Designing a minibinder against a putative pre-16S rRNA nuclease

The binder covers a mostly helical surface of a putative pre-16S rRNA nuclease, bordered by a short strand and a loop. Leucine, valine and tyrosine side chains lie there among polar and charged groups.

Target sequence: MPLFNMHQIRGQLGRDQRLLGLDPGQKTIGLALSDVSLMLASPYGALRRGKLSVVAAEIRRIAAREGVGGLVSGLPLSMDGSFGPAAQAARDWMISLSEQVGLPAAMWDERLSSSAVNRMLIQDADMTRQRRAELVDKLAASYMLQGALDATAE

Starting binder, 64 residues: MVRAFQVFLRQLVEESDDPDDAYEFAQELAVEFLRENGYEGDPEVRAALARTLRQLAELAPRRR

A model of the two together, with the target as the first chain:
């Protein structure tokens, strides 16, 4: 299943369907859920990052429960906008996930949402502020999805 | 972009188990957001963020 852009994925949703935002980290995948009007994103929880088939099964369960019609994940471009190995891996992972879940997926350039928060996530090397970093990580999927919704609202 | 950031700041304080620190963090993030996006000279954006921060101060009881 090929990846879609945000306008395409919004156009494929049924009236009562939502988007699920994903923020894949090293150990966990942060989750956010939109409302059915595609106007507000909220943090939904997290999944352990494990075998793709296990992650896909968990997402299928969430989709059935919450009425998810599409997946959106951040695209980790380099600071200069280049499409590096991390972005290639994320794209390939999302293509495979989309196929196993059976839902359309899109990727969103996180630099288009807000550069300030993204820069602080990248620049934060102070481990004594771990509580702040964990809070930002909890909200990262929601912030990405909210930015995507706001930028593509019509 | 400013709306998504305002939502983020609200969720930052609401989801924190230490709302006083979350409010301080939100203030730091707002300053950086204005700087990084070229909004320092934009009175509408500054006023919007100031309103958001005032609302968050009321939700995060202050002890200092």

The binder's first helix runs across target Leu139 and Tyr143 and alongside the edge formed by target Met39 to Pro43. Its second helix faces target Ala116, Met120 and Arg132. Structures and outcomes alike are computed, so a prediction of the interface, rather than an experiment, judges each step. Every substitution is made in the binder, starting from the running best, and is kept only if its step improves on that design.

The first step, M1L, is expected to hurt. At the binder's N terminus, Met1 rests against target Ser113 and Ser114, whereas leucine finds no lasting contact. The shorter, branched side chain may reach this patch less easily.

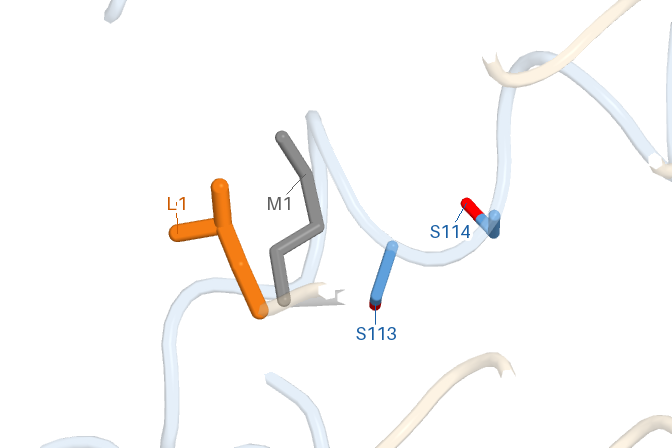
M1L near target Ser113 and Ser114, with the old side chain gray, the new one orange and target residues blue. The close-ups each come from a single predicted structure, whose polar contacts are dashed; only those that persist from model to model count as bonds in the text.

Together, R3F, F8V, L12F and F33I are expected to hurt badly. Binder Arg3 hydrogen bonds to the backbone of target Met39 and forms a salt bridge with target Asp150, neither of which a phenyl ring can do. The other substitutions reshape hydrophobic side chains that already touch the target. The variant cannot be placed reliably, and no single substitution can be blamed.

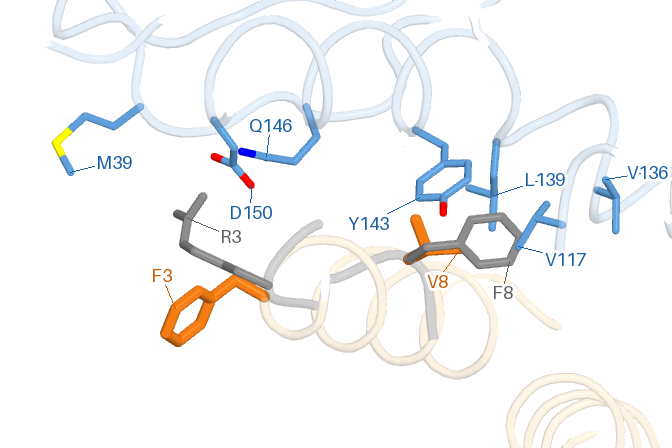
F8V and R3F laid onto the earlier pose, with target Met39, Leu139, Tyr143 and Asp150.

L12R is expected to hurt greatly. Leu12, in the binder's first helix, sits against target Leu135 and Leu139, and with arginine the prediction finds no convincing arrangement. The likely cause is a charge pushed into a hydrophobic patch, close to target arginines that would repel it.

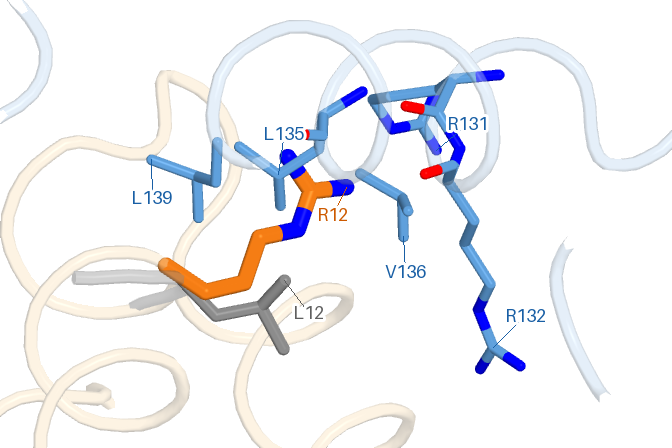
L12R laid onto the earlier pose, with target Arg132, Leu135 and Leu139.

The pair F25Y and L29M is expected to hurt. In the binder's second helix, Tyr25 keeps the contacts that phenylalanine makes with target Arg132 and Val136. Met29, however, gives up leucine's packing against target Met120 and only grazes Ala116 and Val117, while binder Glu36 loses its packing against target Ala116 and Arg119. The helix seems less well seated, though either substitution could be responsible.

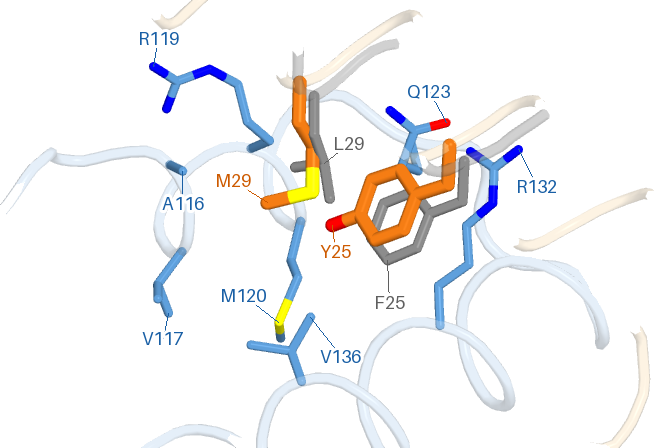
F25Y and L29M with target Ala116, Val117, Met120, Arg132 and Val136.

A step combining Q11R, E15D, D17M and F25W is expected to hurt severely. It replaces binder Gln11, which hydrogen bonds to target Ser142 and the Ala41 backbone, and shortens binder Glu15, the partner of target Lys138. It also enlarges the ring lying against target Arg132 and Val136. Binder Asp17 only brushes target Arg131. With no dependable model of the new complex, these effects cannot be separated.

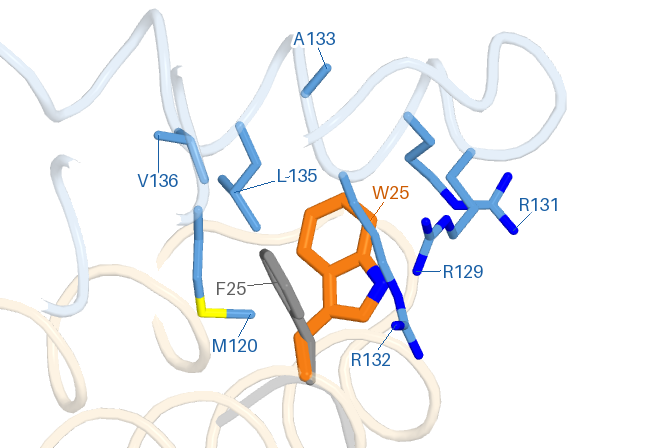
F25W laid onto the earlier pose, with target Met120, Arg132 and Val136.

A22W, F25E, E36L and N37I, all in the second helix, are expected to hurt a great deal. The binder trades the Phe25 ring for a charge beside target Val136 and loses the acid that pairs with target Arg119. Binder Ala22 and Asn37, both in slight contact, become large hydrophobic residues. Any of these changes might explain why the variant's position is uncertain.

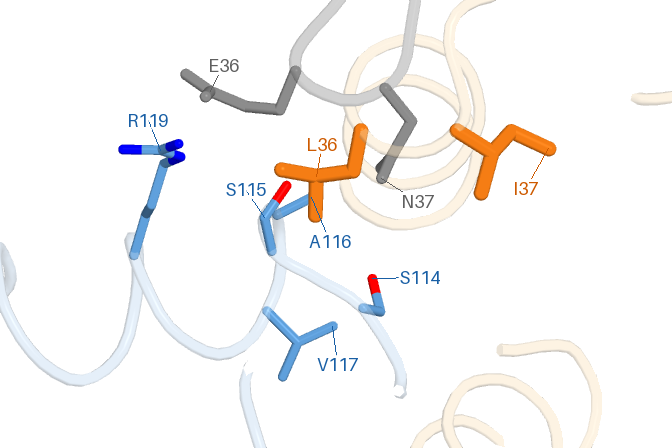
E36L and N37I laid onto the earlier pose, with target Ser114, Ala116 and Arg119.

On its own, F8N is expected to hurt badly. Phe8 projects from the binder's first helix onto target Val117, Leu139 and Tyr143. Small, polar asparagine probably cannot cover that hydrophobic surface, and the binder no longer docks convincingly.

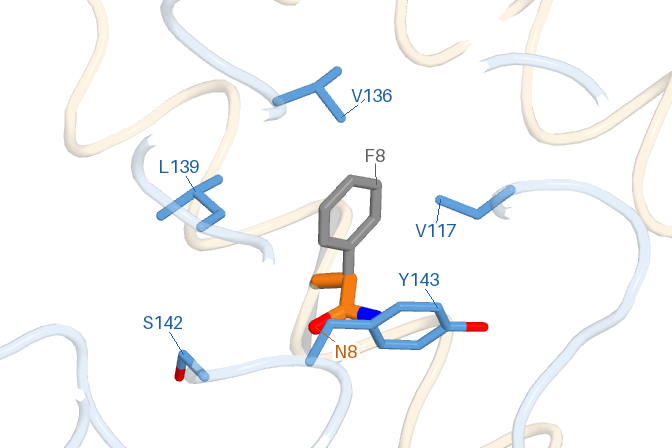
F8N laid onto the earlier pose, with target Val117, Leu139 and Tyr143.

F8Q with D18P is also expected to hurt greatly. Glutamine is longer than asparagine but still offers an amide in place of a ring, and proline removes the salt bridge from binder loop residue Asp18 to target Arg131. No reliable complex emerges. Given the preceding step, losing binder Phe8 may be explanation enough.

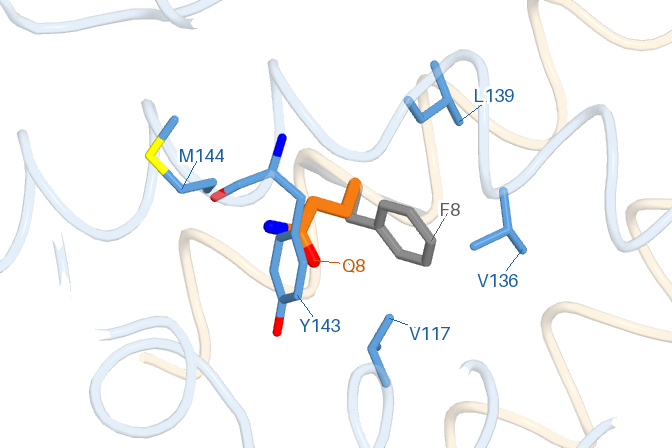
F8Q laid onto the earlier pose, with target Val117, Leu139 and Tyr143.

Pairing E15D with S16I is expected to hurt severely. Binder Glu15 lies along target Pro43, Lys138 and Leu139, and Ser16, in the binder's adjoining loop, touches target Leu135. Aspartate may fall short, or isoleucine may crowd the turn, but the variant's placement is too doubtful to tell.

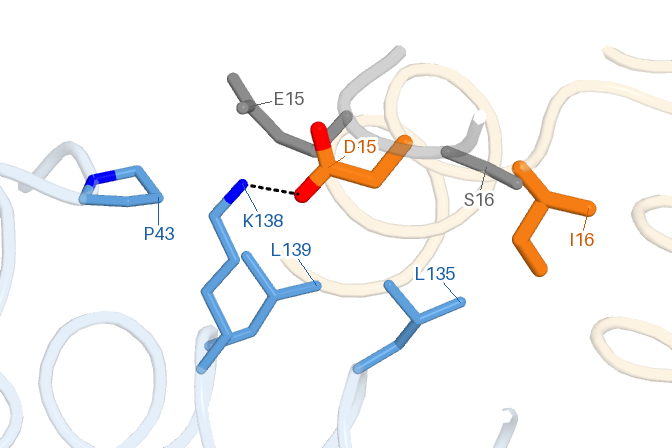
E15D and S16I with target Pro43, Leu135, Lys138 and Leu139.

The substitution E15Y is expected to help. At the end of the binder's first helix, tyrosine gives up the salt bridge to target Lys138, makes a backbone hydrogen bond to that residue, and keeps contact with target Pro43 and Leu139. A broad ring plausibly covers these nonpolar side chains better than glutamate does, suggesting that packing matters more here than charge. The Tyr15 design replaces the starting binder as the running best.

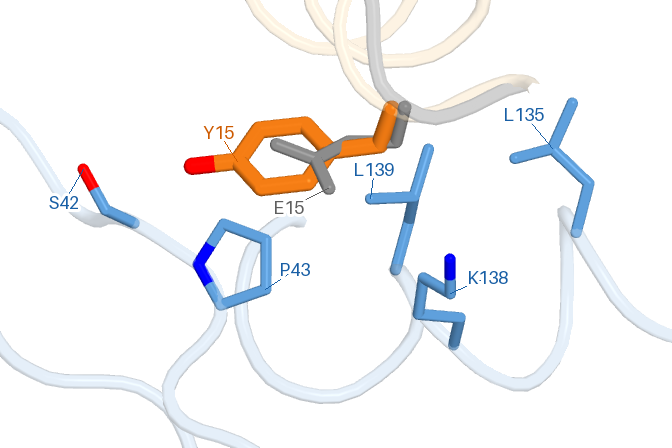
E15Y with target Pro43, Lys138 and Leu139.

Next come F8W, E24D, E32L and F33M, which together are expected to hurt greatly. Binder Trp8 retains target Leu139 and Tyr143 but exchanges Val117 for Leu112, and the shortened Asp24 loses a salt bridge with target Arg132. Binder position 32 moves from target Met120 to Leu112 and Val117, while binder Met33 makes only glancing contact. Binder Phe25 gains target Met120 and Leu121, so the interface may have shifted into a poorer fit.

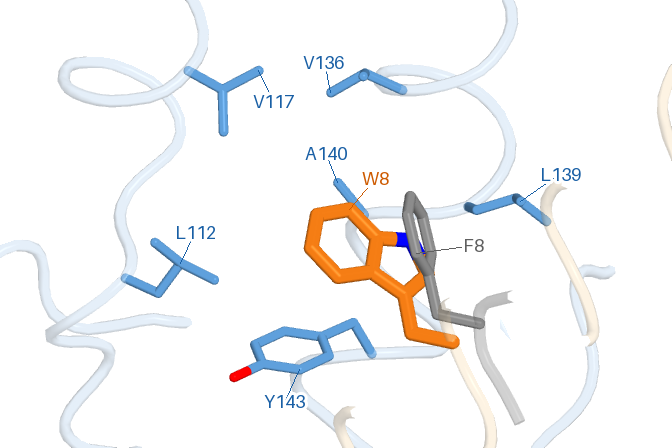
F8W with target Leu112, Val117, Leu139 and Tyr143.

M1S with E24D is expected to make little difference. Binder Met1 now only grazes target Leu112, and serine adds a hydrogen bond to target Asp150, while binder Ala4 gains contact with target Tyr143. Binder Asp24 again loses the salt bridge to target Arg132. Gain and loss may cancel, or both may be small, and neither substitution is kept.

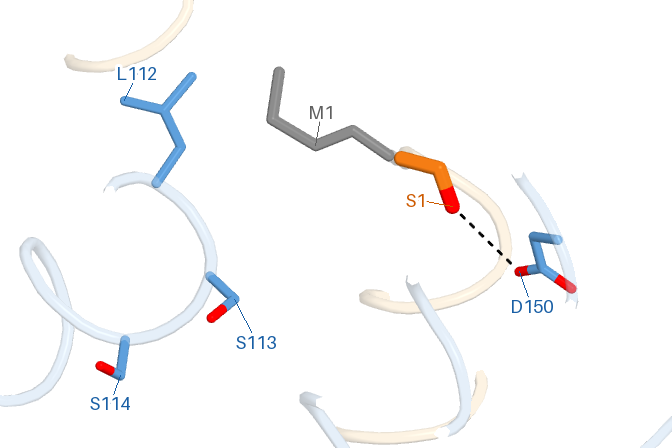
M1S with target Leu112 and Asp150.

Introducing R3I and L12Y is expected to hurt badly. Binder Ile3 still touches target Asp150, but without arginine's salt bridge or its hydrogen bond to target Met39. Binder Tyr12 reaches target Val136, while binder Phe25 loses that residue, Ser16 leaves target Leu135, and Tyr15 loses its bond to target Lys138. The larger ring may displace its neighbors, compounding the loss of polar contacts.

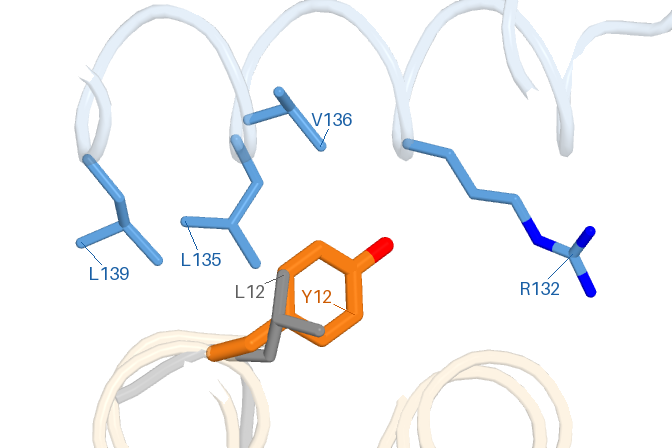
L12Y with target Leu135, Val136 and Leu139.

The set R3Y, V7I, Q11M and N37D is expected to hurt. Binder Ile7 preserves valine's contacts with target Leu40 and Gln146, and binder Asp37 gains hydrogen bonds along target Ser114 to Ala116. Yet the binder's Tyr3 merely leans on target Asp150, its Met11 offers only packing against target Pro43 and Leu139, and its Glu32 leaves target Met120. The polar bonds lost at positions 3 and 11 probably outweigh those gained.

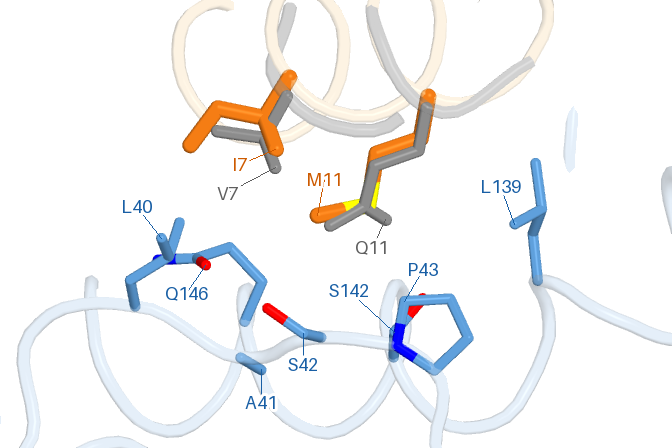
Q11M and V7I with target Leu40, Ala41, Pro43, Ser142 and Gln146.

Together, M1P and Q55R are expected to help. Like methionine, binder Pro1 only brushes target Leu112, and position 55, in the binder's third helix, has no stable contact before or after. Binder Ala4 gains target Tyr143, but it also does so in steps that bring no benefit, so the contacts do not explain the result. Both substitutions join the running best.

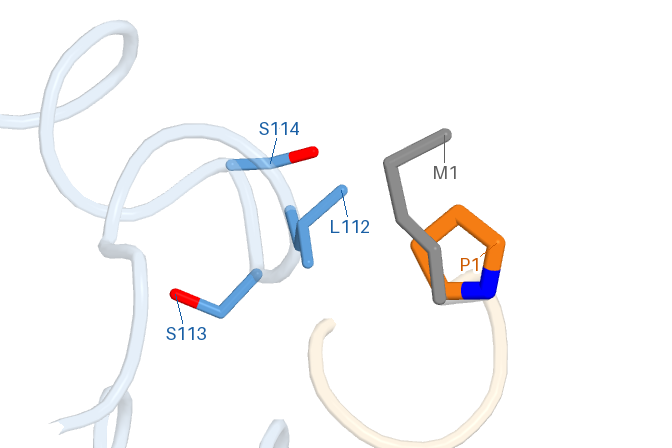
M1P with target Leu112, Ser113 and Ser114.

A step combining V31P, E32A, E58P and P61E is expected to help. Binder Glu32 has no persistent contact in the running best, whereas alanine settles against target Met120, a suitable partner for a methyl group. The other positions make no lasting contact, although moving prolines could alter the binder's helices. Ala32 therefore cannot take sole credit, and all four substitutions are carried forward.

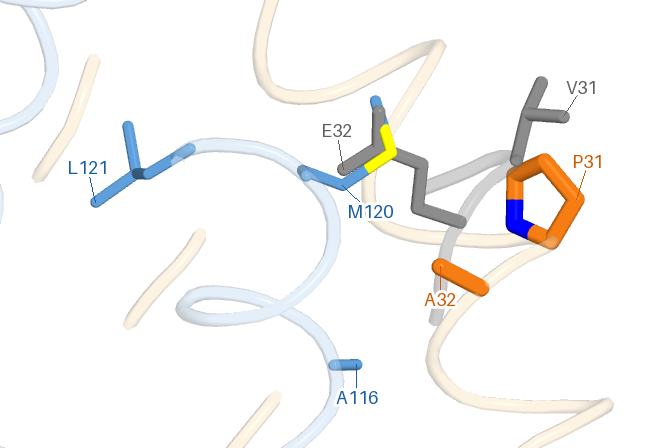
E32A and V31P with target Ala116, Met120 and Leu121.

Q6E, V7R, Q11L and V13F, all in the first helix, are expected to hurt severely. Binder Arg7 adds hydrogen bonds to target Ala41, Ser42 and Gln146, but binder Leu11 cannot make glutamine's bonds to target Ala41 and Ser142. Binder Leu12 also loses target Leu139, and Tyr15 its bond to target Lys138, while positions 6 and 13 stay out of the interface. The new bonds apparently do not make up for a less well seated helix.

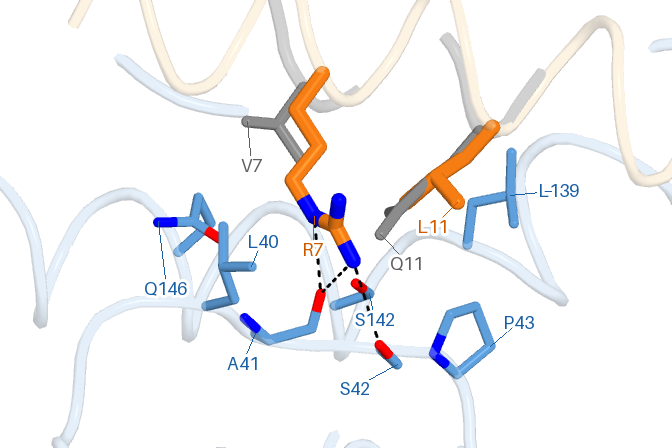
V7R and Q11L with target Ala41, Ser42, Leu139, Ser142 and Gln146.

Introducing A4V, V7Q, F8W and A32L is expected to hurt greatly. Binder Val4 reaches target Gly147 but loses the backbone hydrogen bond to Asp150. Binder Gln7 lets go of target Leu40, and Trp8 again loses target Val117. In the second helix, binder Glu28, Leu29 and Leu32 all leave target Met120, as contacts appear with target Asp124, Ala125 and Arg129. The added bulk may push the binder out of register.

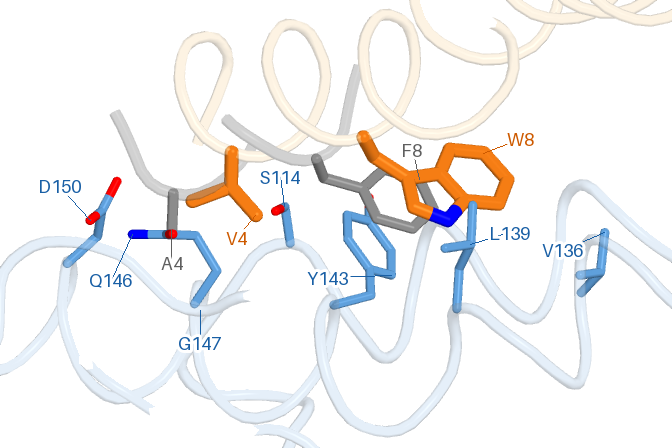
A4V and F8W with target Leu139, Tyr143, Gly147 and Asp150.

The best design overall carries M1P, E15Y, V31P, E32A, Q55R, E58P and P61E. It is predicted to be far better than the start, and its interface is modelled with confidence.

Final sequence: PVRAFQVFLRQLVEYSDDPDDAYEFAQELAPAFLRENGYEGDPEVRAALARTLRRLAPLAERRR

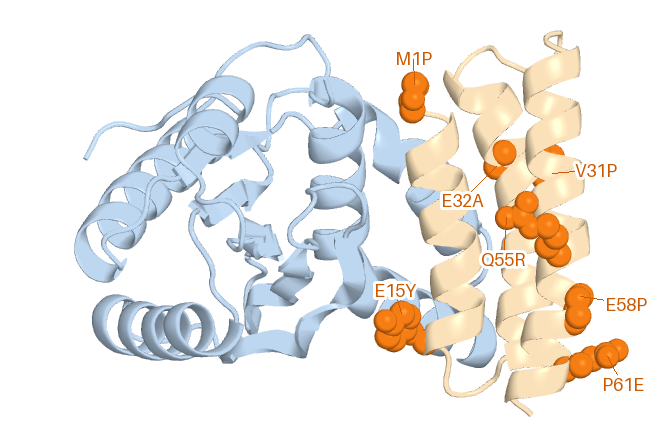
The final complex, with the target pale blue, the binder pale orange and side chains that differ from the start as orange spheres.

The predictions favor a closely fitted hydrophobic face on the binder's first helix: Phe8 on target Val117, Leu139 and Tyr143, Leu12 on target Leu135 and Leu139, and Tyr15 over target Pro43. Single substitutions support these three choices, while evidence for the remaining interface comes from combined changes. It points to compact Ala4 and Val7 beside target Gln146, Arg3 bonding to target Met39 and Asp150, and Gln11 bonding to target Ala41 and Ser142.

Along the binder's loop and second helix, the favored design places Phe25 on target Val136, Leu29 and a small Ala32 on target Met120, and acidic side chains opposite target Arg119, Arg131 and Arg132. The predictions argue against polar residues at binder position 8, positive charge at 12, larger side chains at either, and trading the hydrogen bonds of positions 3 and 11 for packing alone.